The target is a phage protein.

Target sequence: MKLPTLDELRQQCRIDTEHEDDILLGYLSAAKEKASNYLNRTLYEENVPNDDPNGIEITPVIKLALMLAVGFWYDTRELKKIPQGFYELLSDYRISPMRAK

Starting nanobody, numbered sequentially along the chain: QVQLVESGGGSVQPGGSLRLSCVVSGYTYSVRAMGWFRQVPGKGLEWVSGILWNSGNTYYADSVKGRFTISQDNAKNTVYLQMNSLKPEDTAMYYCAAYVLEPEPNDLYFYWGKGTQVTVSS

Modelled complex:
Amino acid sequence: MKLPTLDELRQQCRIDTEHEDDILLGYLSAAKEKASNYLNRTLYEENVPNDDPNGIEITPVIKLALMLAVGFWYDTRELKKIPQGFYELLSDYRISPMRAK
Amino acid sequence: QVQLVESGGGSVQPGGSLRLSCVVSGYTYSVRAMGWFRQVPGKGLEWVSGILWNSGNTYYADSVKGRFTISQDNAKNTVYLQMNSLKPEDTAMYYCAAYVLEPEPNDLYFYWGKGTQVTVSS
């Protein structure tokens, strides 16, 4: 799936103007980084490159988690917190330690 | 205090349909999203579907896409899961979940219902 768009982020946050687009994109970037770090995977909107086999295409639940996080930070302005349930949504896609050995 | 009450579970033959309902109450701020998880005995929780409350945008796990439909009634703080073309592998305990923004301490809380059993068998 594609990343959340500015139109979708404005709708999530009930914003009528483009005045806060830069802050919304900043929150989206932070949400992507938190998700990517938790998953141990780079998020891709489409095909995962062959040279990044641990990458993941954005799934519906990943997009949902990003939308919730942006909405949370917009409502609370508490950037140091992670909303409860964010990692629970992502947990099924987390790369386990190497099948290792 | 936040409470989630599921209903609509039961037994059905393969190919049948069920409609689950979940009502959230007891919150003082706003519901931001609702969704459904399920658990087969001996396995972890599986996310099934979610809906963003403000936009009505819906999301589905690949395993249920095209068969299940999530919807909302904003006036009643209720989410529905219409489950069509049910298969034996859909047999699970289905849990409603709600993401509620609370002003103190300004957090998005994640609440669970007690679950409703869905059994698909011939």
């Amino acid at each position: 799936m594609k990343l959340p768009t500015l139109d979708e982020l404005r709708q999530q946050c009930r914003i009528d103007t483009e005045h806060e687009d830069d802050i919304l994109l900043g929150y989206l970037s932070a949400a992507k980084e938190k998700a990517s770090n938790y998953l141990n995977r780079t998020l891709y909107e489409e095909n995962v490159p062959n040279d990044d086999p641990n990458g993941i295409e954005i799934t519906p639940v990943i997009k949902l988690a990003l939308m919730l996080a942006v909405g949370f930070w917009y409502d609370t302005r508490e950037l140091k917190k992670i909303p409860q349930g964010f990692y629970e949504l992502l947990s099924d896609y987390r790369i386990s330690p190497m099948r290792a050995k | 205090q936040v409470q989630l009450v599921e209903s609509g579970g039961g037994s059905v033959q393969p190919g049948g349909s069920l409609r689950l309902s979940c009502v959230v109450s007891g919150y003082t701020y706003s519901v931001r999203a609702m969704g459904w998880f399920r658990q087969v005995p001996g396995k972890g929780l599986e996310w099934v579907s979610g809906i963003l409350w403000n936009s009505g945008n819906t999301y589905y796990a690949d395993s249920v896409k095209g068969r299940f439909t999530i919807s909302q009634d904003n006036a009643k703080n209720t989410v529905y899961l219409q489950m069509n073309s049910l298969k034996p592998e859909d047999t699970a305990m289905y849990y409603c979940a709600a993401y509620v923004l609370e002003p103190e301490p300004n957090d998005l809380y994640f609440y669970w219902g007690k679950g409703t059993q869905v059994t698909v068998s011939s």

All structures and binding effects described here are computed predictions, and none is an experimental measurement.

## Gly50Asn

The starting nanobody is the first template. Its Gly50, in CDR2, only grazes the target's Leu64. What Gly50Asn does is reduce predicted binding. The mutant cannot be placed reliably on the target, so its contacts are unknown, but there may be too little room for asparagine.

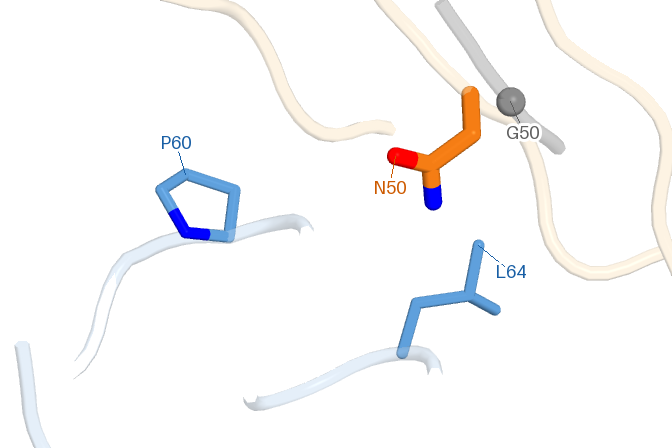
Gly50Asn beside target Pro60 and Leu64, with the old residue in gray, the new one in orange and the target's in blue. Each close-up shows one of several predicted models, with close polar atoms joined by dashes; the description keeps to bonds found in a majority of the models.

## Tyr59Asp

Tyr59, also in CDR2, rests against the target's Pro60, Lys63 and Leu64. Were the binder to take on Tyr59Asp, the expected result would be a loss of binding. No dependable structure emerges. Although aspartate could in principle pair with Lys63, it probably cannot replace the ring's broad packing surface.

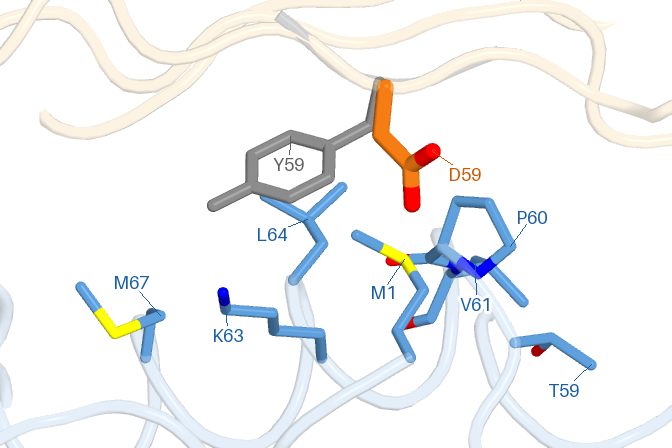
Tyr59Asp overlaid on the template's pose, near target Pro60, Lys63 and Leu64.

## Leu101Glu

In CDR3, Leu101 touches the target's Phe72 and Asp75. Following Leu101Glu, the complex is predicted to be less stable. Its geometry is uncertain, but a carboxylate would plausibly be repelled by Asp75 and make a poor partner for Phe72.

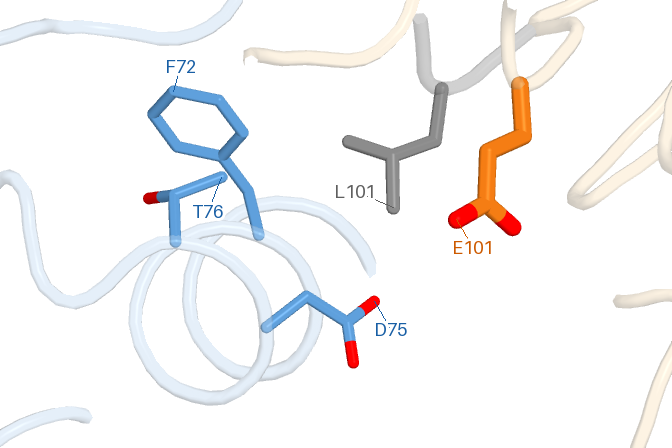
Leu101Glu overlaid on the template's pose, near target Phe72, Asp75 and Thr76.

## Phe110Arg

Phe110 of CDR3 lies against the target's Gln84 and Gly85. The Phe110Arg mutant's modelled grip is far tighter than before, and it becomes the template.

Arg110 leans on the target's Glu88 and forms a salt bridge with it, the likeliest source of the gain. Other CDR3 contacts shift too. Asn106 gains packing against target Glu78 and a backbone hydrogen bond to Lys81, while Leu101 trades target Asp75 for Thr76. Leu108 loses its contact with target Phe72 and its backbone hydrogen bond with Gln84.

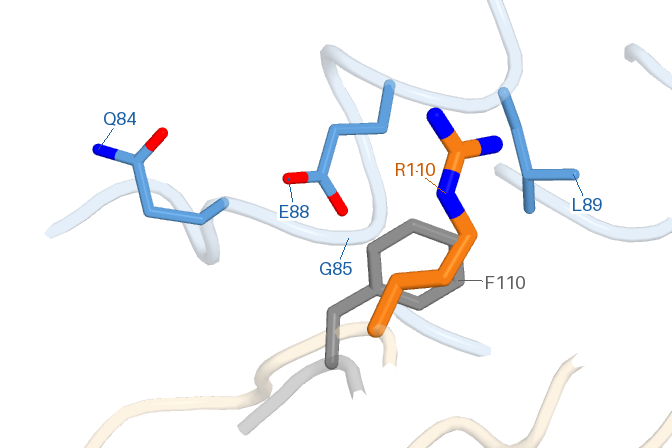
Phe110Arg with target Gln84, Gly85, Glu88 and Leu89.

## Arg110Ile

Arg110Ile puts a branched hydrocarbon in place of the arginine paired with target Glu88. In the prediction, this seems to hurt binding, so Arg110 stays. Ile110 touches the target's Gln84, Gly85 and Glu88 and hydrogen-bonds to Gln84 through its backbone, while the binder's Leu108 recovers its lost contacts. The salt bridge is gone, however, and it appears to be worth more than these additions.

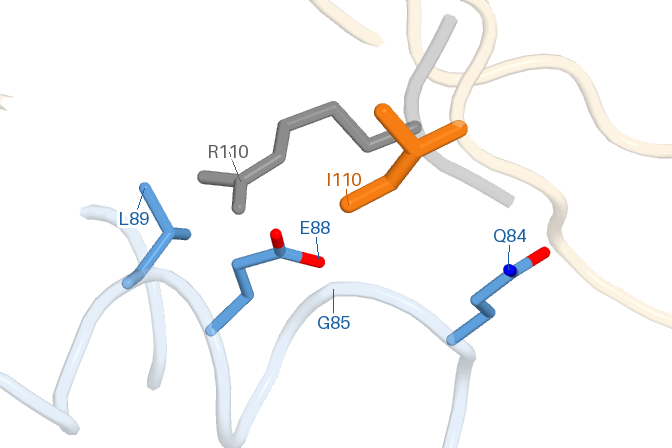
Arg110Ile with target Gln84, Gly85, Glu88 and Leu89.

## Leu101Arg

The binder's Leu101 now touches target Phe72 and Thr76. Here Leu101Arg is evaluated, and the mutant is predicted to bind about as tightly as the template, which is kept. Arg101 still meets Phe72. Nearby, the binder's Asp107 gains a salt bridge to target Lys81, while Pro105 and Asn106 lose their backbone hydrogen bonds to that lysine. Since arginine is tolerated, glutamate's earlier cost may reflect its negative charge or shorter reach.

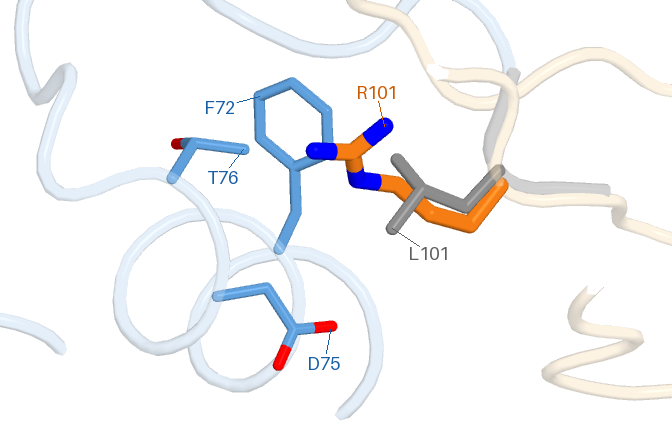
Leu101Arg with target Phe72, Asp75 and Thr76.

## Asn57Gln

Asn57 in CDR2 just brushes the target's Glu8 and Gln11. Asn57Gln essentially leaves predicted binding as it was, and is not adopted. The longer side chain reaches Glu8 and hydrogen-bonds to its backbone, but that bond may only repay the cost of displacing water and ordering a flexible residue.

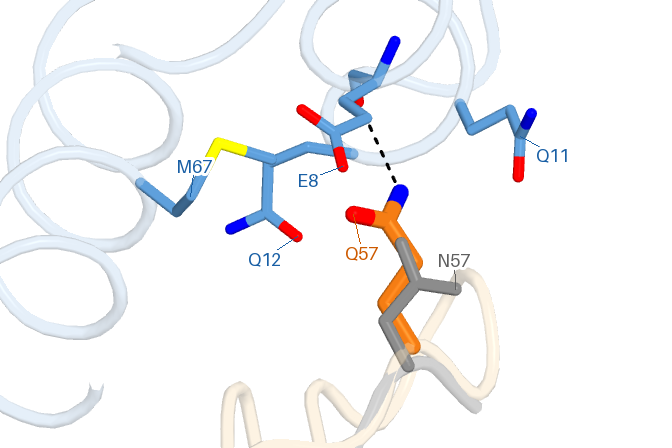
Asn57Gln with target Glu8, Gln11, Gln12 and Met67.

## Pro105Tyr

The backbone of Pro105, in CDR3, hydrogen-bonds to target Lys81. If the binder took on Pro105Tyr, a large loss of binding would be expected. The mutant has no trustworthy bound structure. Proline restricts backbone rotation and may hold the loop in shape, or tyrosine may simply be too bulky.

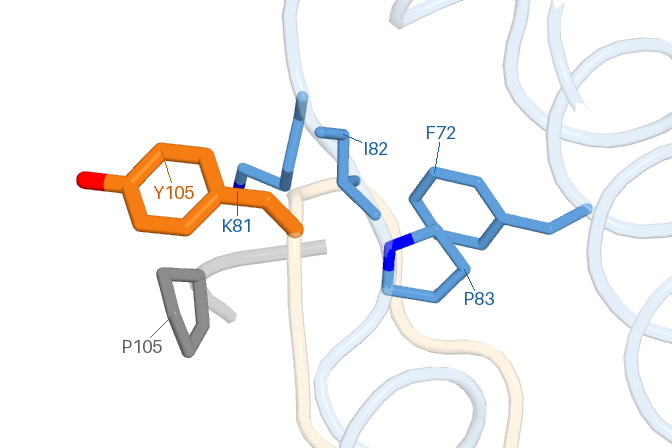
Pro105Tyr overlaid on the template's pose, near target Phe72, Lys81, Ile82 and Pro83.

## Asn106Arg

Asn106 of CDR3 touches target Thr76 and Glu78, with a hydrogen bond to Glu78 and another, from its backbone, to Lys81. After Asn106Arg, the modelled complex is about equally stable, and the template stands. Arg106 keeps the packing and the backbone bond but makes neither a hydrogen bond nor a salt bridge with Glu78. Neighbouring opposite charges evidently need not pair.

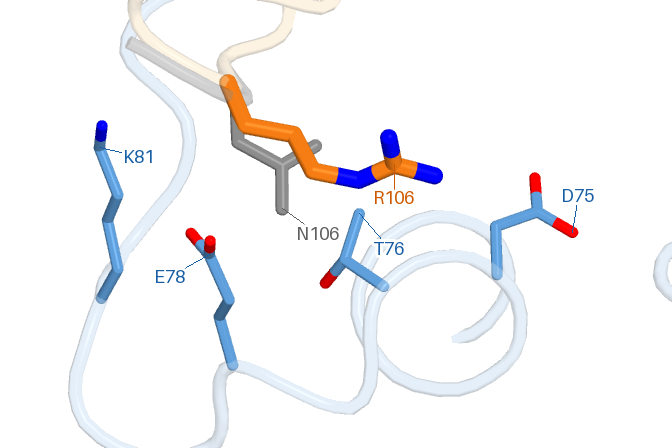
Asn106Arg with target Asp75, Thr76, Glu78 and Lys81.

## Tyr99Lys

Tyr99 in CDR3 sits on the target's Leu68, Gly85 and Leu89. The Tyr99Lys mutant's predicted hold is far looser than the template's. Its contacts cannot be assigned, but exchanging an aromatic ring for a charge on this nonpolar patch is a likely cause.

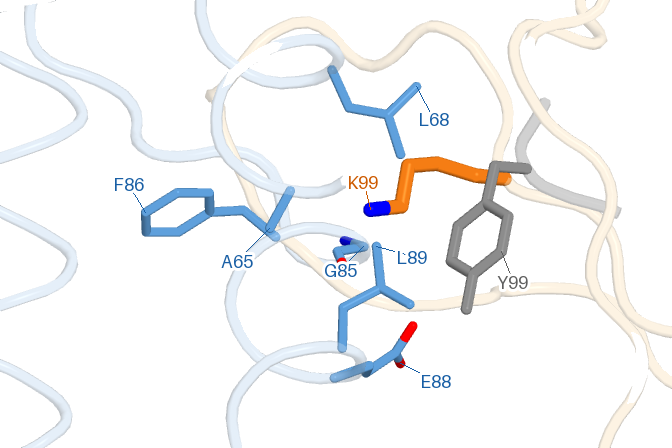
Tyr99Lys overlaid on the template's pose, near target Leu68, Gly85 and Leu89.

## Tyr59Asn

Tyr59Asn substitutes a small, neutral amide for the CDR2 ring covering target Pro60, Lys63 and Leu64. The computed verdict is that binding suffers badly. No reliable complex is obtained. Because asparagine is uncharged, lost packing could explain both this result and that of aspartate.

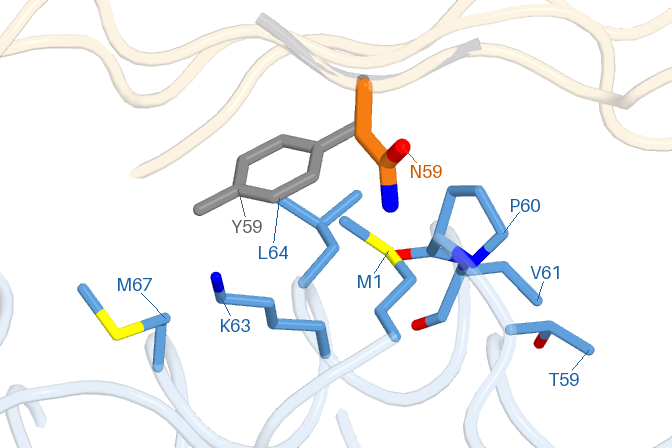
Tyr59Asn overlaid on the template's pose, near target Pro60, Lys63 and Leu64.

## Pro105Glu

The mutation under test is Pro105Glu, which places an acid where the CDR3 backbone bonds to target Lys81. The mutant is predicted to be a far looser binder than the template, and its placement is unresolved. With two such different replacements both costly, the proline's own constraint on the loop is probably what matters.

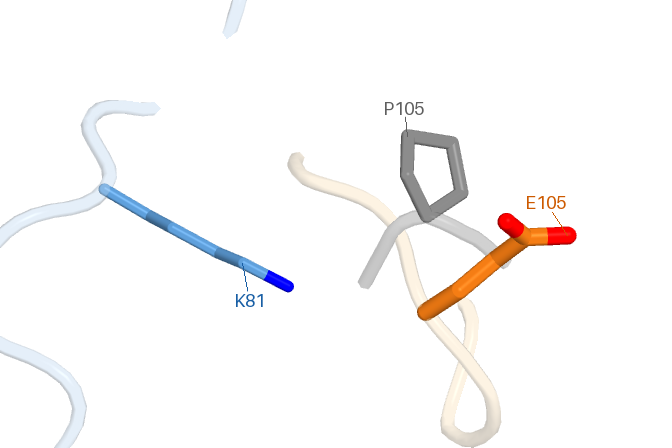
Pro105Glu beside target Lys81.

## Tyr59Arg

Tyr59Arg brings a long, positive side chain to the binder's contact with target Pro60, Lys63 and Leu64. Its effect is to cut predicted binding sharply. No convincing arrangement is found. Length is apparently no substitute for the ring, and repulsion from Lys63 may add to the cost.

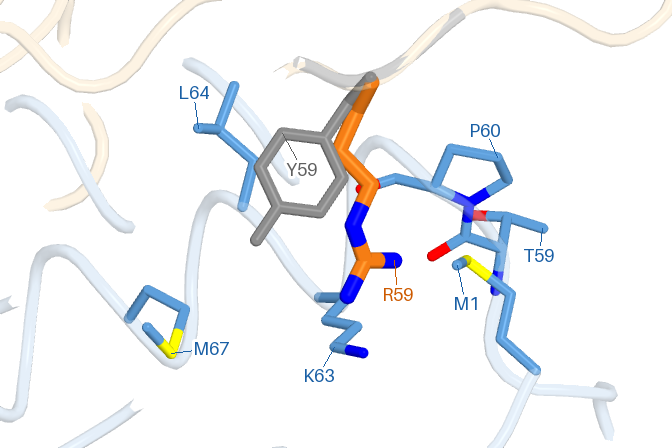
Tyr59Arg overlaid on the template's pose, near target Pro60, Lys63 and Leu64.

## Tyr99Thr

Tyr99Thr shortens the CDR3 residue that spans target Leu68, Gly85 and Leu89. Were it adopted, the modelled result would be a severe loss of binding. The new contacts are undetermined. Threonine carries no charge, so the problem it shares with lysine is probably the missing aromatic surface.

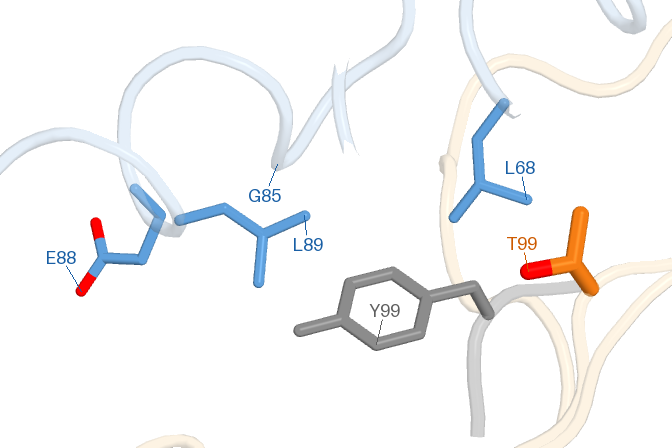
Tyr99Thr with target Leu68, Gly85, Glu88 and Leu89.

## Ser55Thr

Ser55 of CDR2 touches target Gln11. Following Ser55Thr, the computed stability of the complex is about the same, and serine is retained. Thr55 also touches Gln11, so its extra methyl group seems to find little to do. Elsewhere, the binder's Leu108 regains its backbone bond with target Gln84, while Asn54 stops packing against target Arg14.

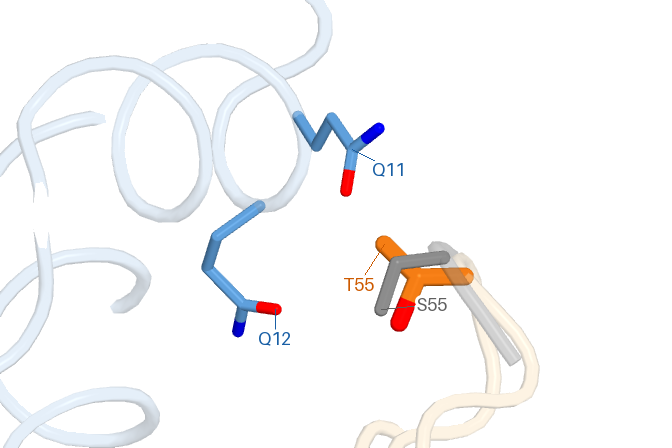
Ser55Thr with target Gln11 and Gln12.

## Tyr109Lys

Tyr109 in CDR3 rests on target Gln84. The Tyr109Lys mutant is predicted to grip more tightly than before, and it becomes the template, with Arg110 carried along.

Lys109 hardly reaches Gln84, so its own contacts do not explain the gain. The effect may be indirect, as the binder's Asp107 forms a salt bridge with target Lys81 and Asn106 meets target Phe72. Meanwhile, Pro105 and Asn106 lose their backbone bonds to Lys81. A similar exchange accompanies Leu101Arg without benefit, so the bridge alone is an uncertain explanation.

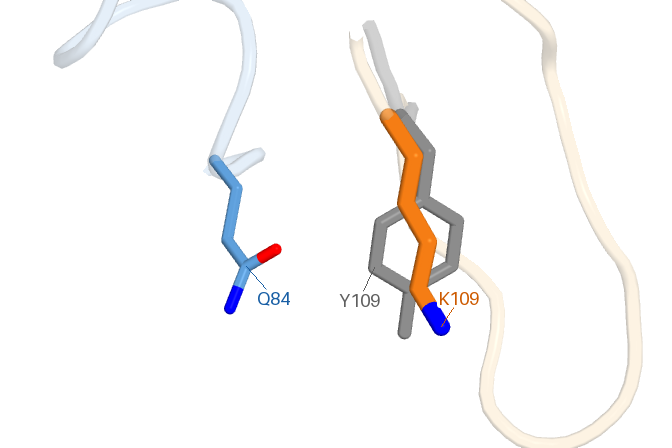
Tyr109Lys beside target Gln84.

## Asn57Tyr

In this template, Asn57 of CDR2 makes only glancing contact with target Gln11. Asn57Tyr seems, by prediction, to help binding, and it joins the template. Tyr57 lies against the target's Glu8, Gln11 and Met67. The binder's Ser55 also gains a hydrogen bond to target Gln12, although framework Trp47 loses contact with target Leu64. The ring probably helps by covering surface, including nonpolar Met67, that glutamine did not engage in the earlier template.

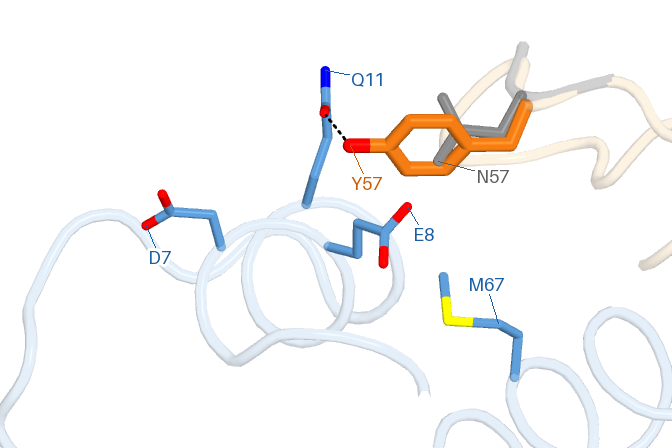
Asn57Tyr with target Asp7, Glu8, Gln11 and Met67.

## Ala33Pro

Ala33 in CDR1 nestles against target Leu68. When Ala33Pro is evaluated, the mutant is computed to bind far more loosely than the template. It cannot be positioned with confidence. Proline removes a backbone hydrogen-bond donor and adds a rigid ring, either of which could disturb a close fit.

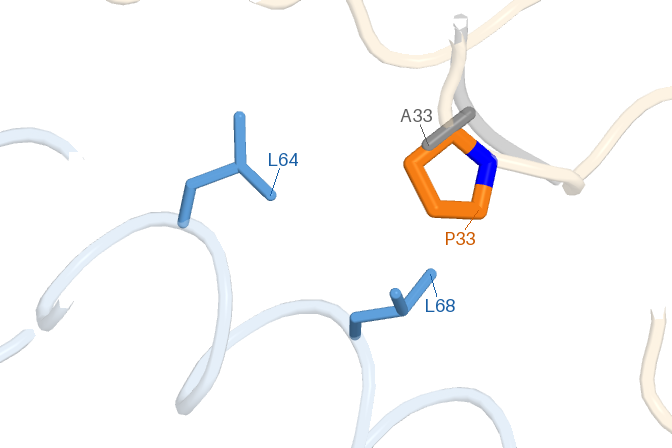
Ala33Pro overlaid on the template's pose, near target Leu64 and Leu68.

## Arg32Leu

Arg32 of CDR1 forms a salt bridge with target Asp75. What Arg32Leu does is weaken predicted binding, so arginine stays. Leu32 only skims the target's Leu68, Phe72 and Asp75. The binder's Trp47 regains target Leu64, but this apparently does not make up for the lost charge pair.

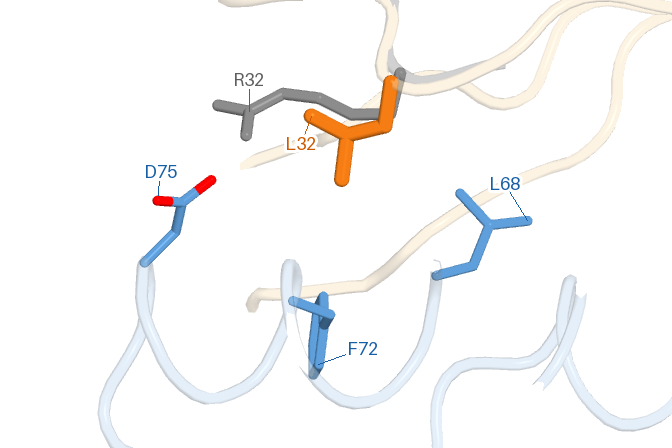
Arg32Leu with target Leu68, Phe72 and Asp75.

## The resulting design and what the target favors

The best design carries Asn57Tyr, Tyr109Lys and Phe110Arg. It is predicted to bind far better than the starting nanobody, and its interface is modelled with confidence.

Final sequence: QVQLVESGGGSVQPGGSLRLSCVVSGYTYSVRAMGWFRQVPGKGLEWVSGILWNSGYTYYADSVKGRFTISQDNAKNTVYLQMNSLKPEDTAMYYCAAYVLEPEPNDLKRYWGKGTQVTVSS

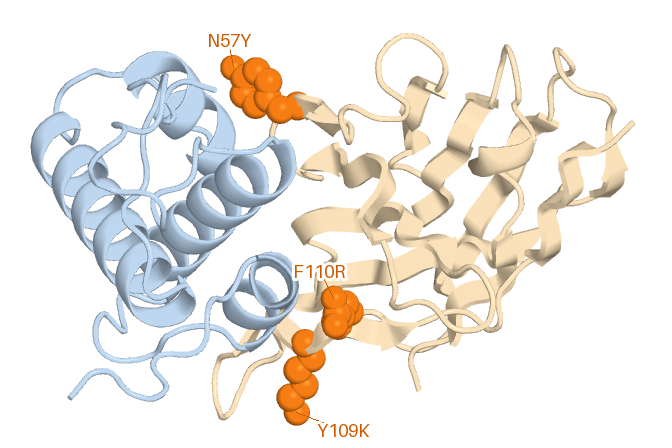
The whole final complex, with the target in pale blue, the binder in pale orange and the side chains that differ from the start as orange spheres.

The predictions favor a binder that covers the target's nonpolar helical surface with aromatic rings: Tyr59 on target Pro60, Lys63 and Leu64, Tyr99 on Leu68, Gly85 and Leu89, and Tyr57 reaching Met67. The binder's Trp47, Leu52 and Leu108 add hydrophobic contacts, though no mutation tests them.

They also favor complementary charges around this core, with the binder's Arg110 facing target Glu88 and Arg32 facing Asp75. Lysine is preferred to tyrosine at binder position 109, for less certain reasons. Pro105 is best kept, probably for loop shape, and position 33 prefers alanine to proline. Position 101 accepts either leucine or arginine against target Phe72, while Ser55Thr, Asn57Gln and Asn106Arg offer no clear gain.

The changes to avoid in the binder, by these predictions, are replacing the rings at 59 and 99 with small polar or charged side chains, putting glutamate at 101, removing proline from 105 or adding it at 33, and trading either salt-bridging arginine for a hydrophobic residue.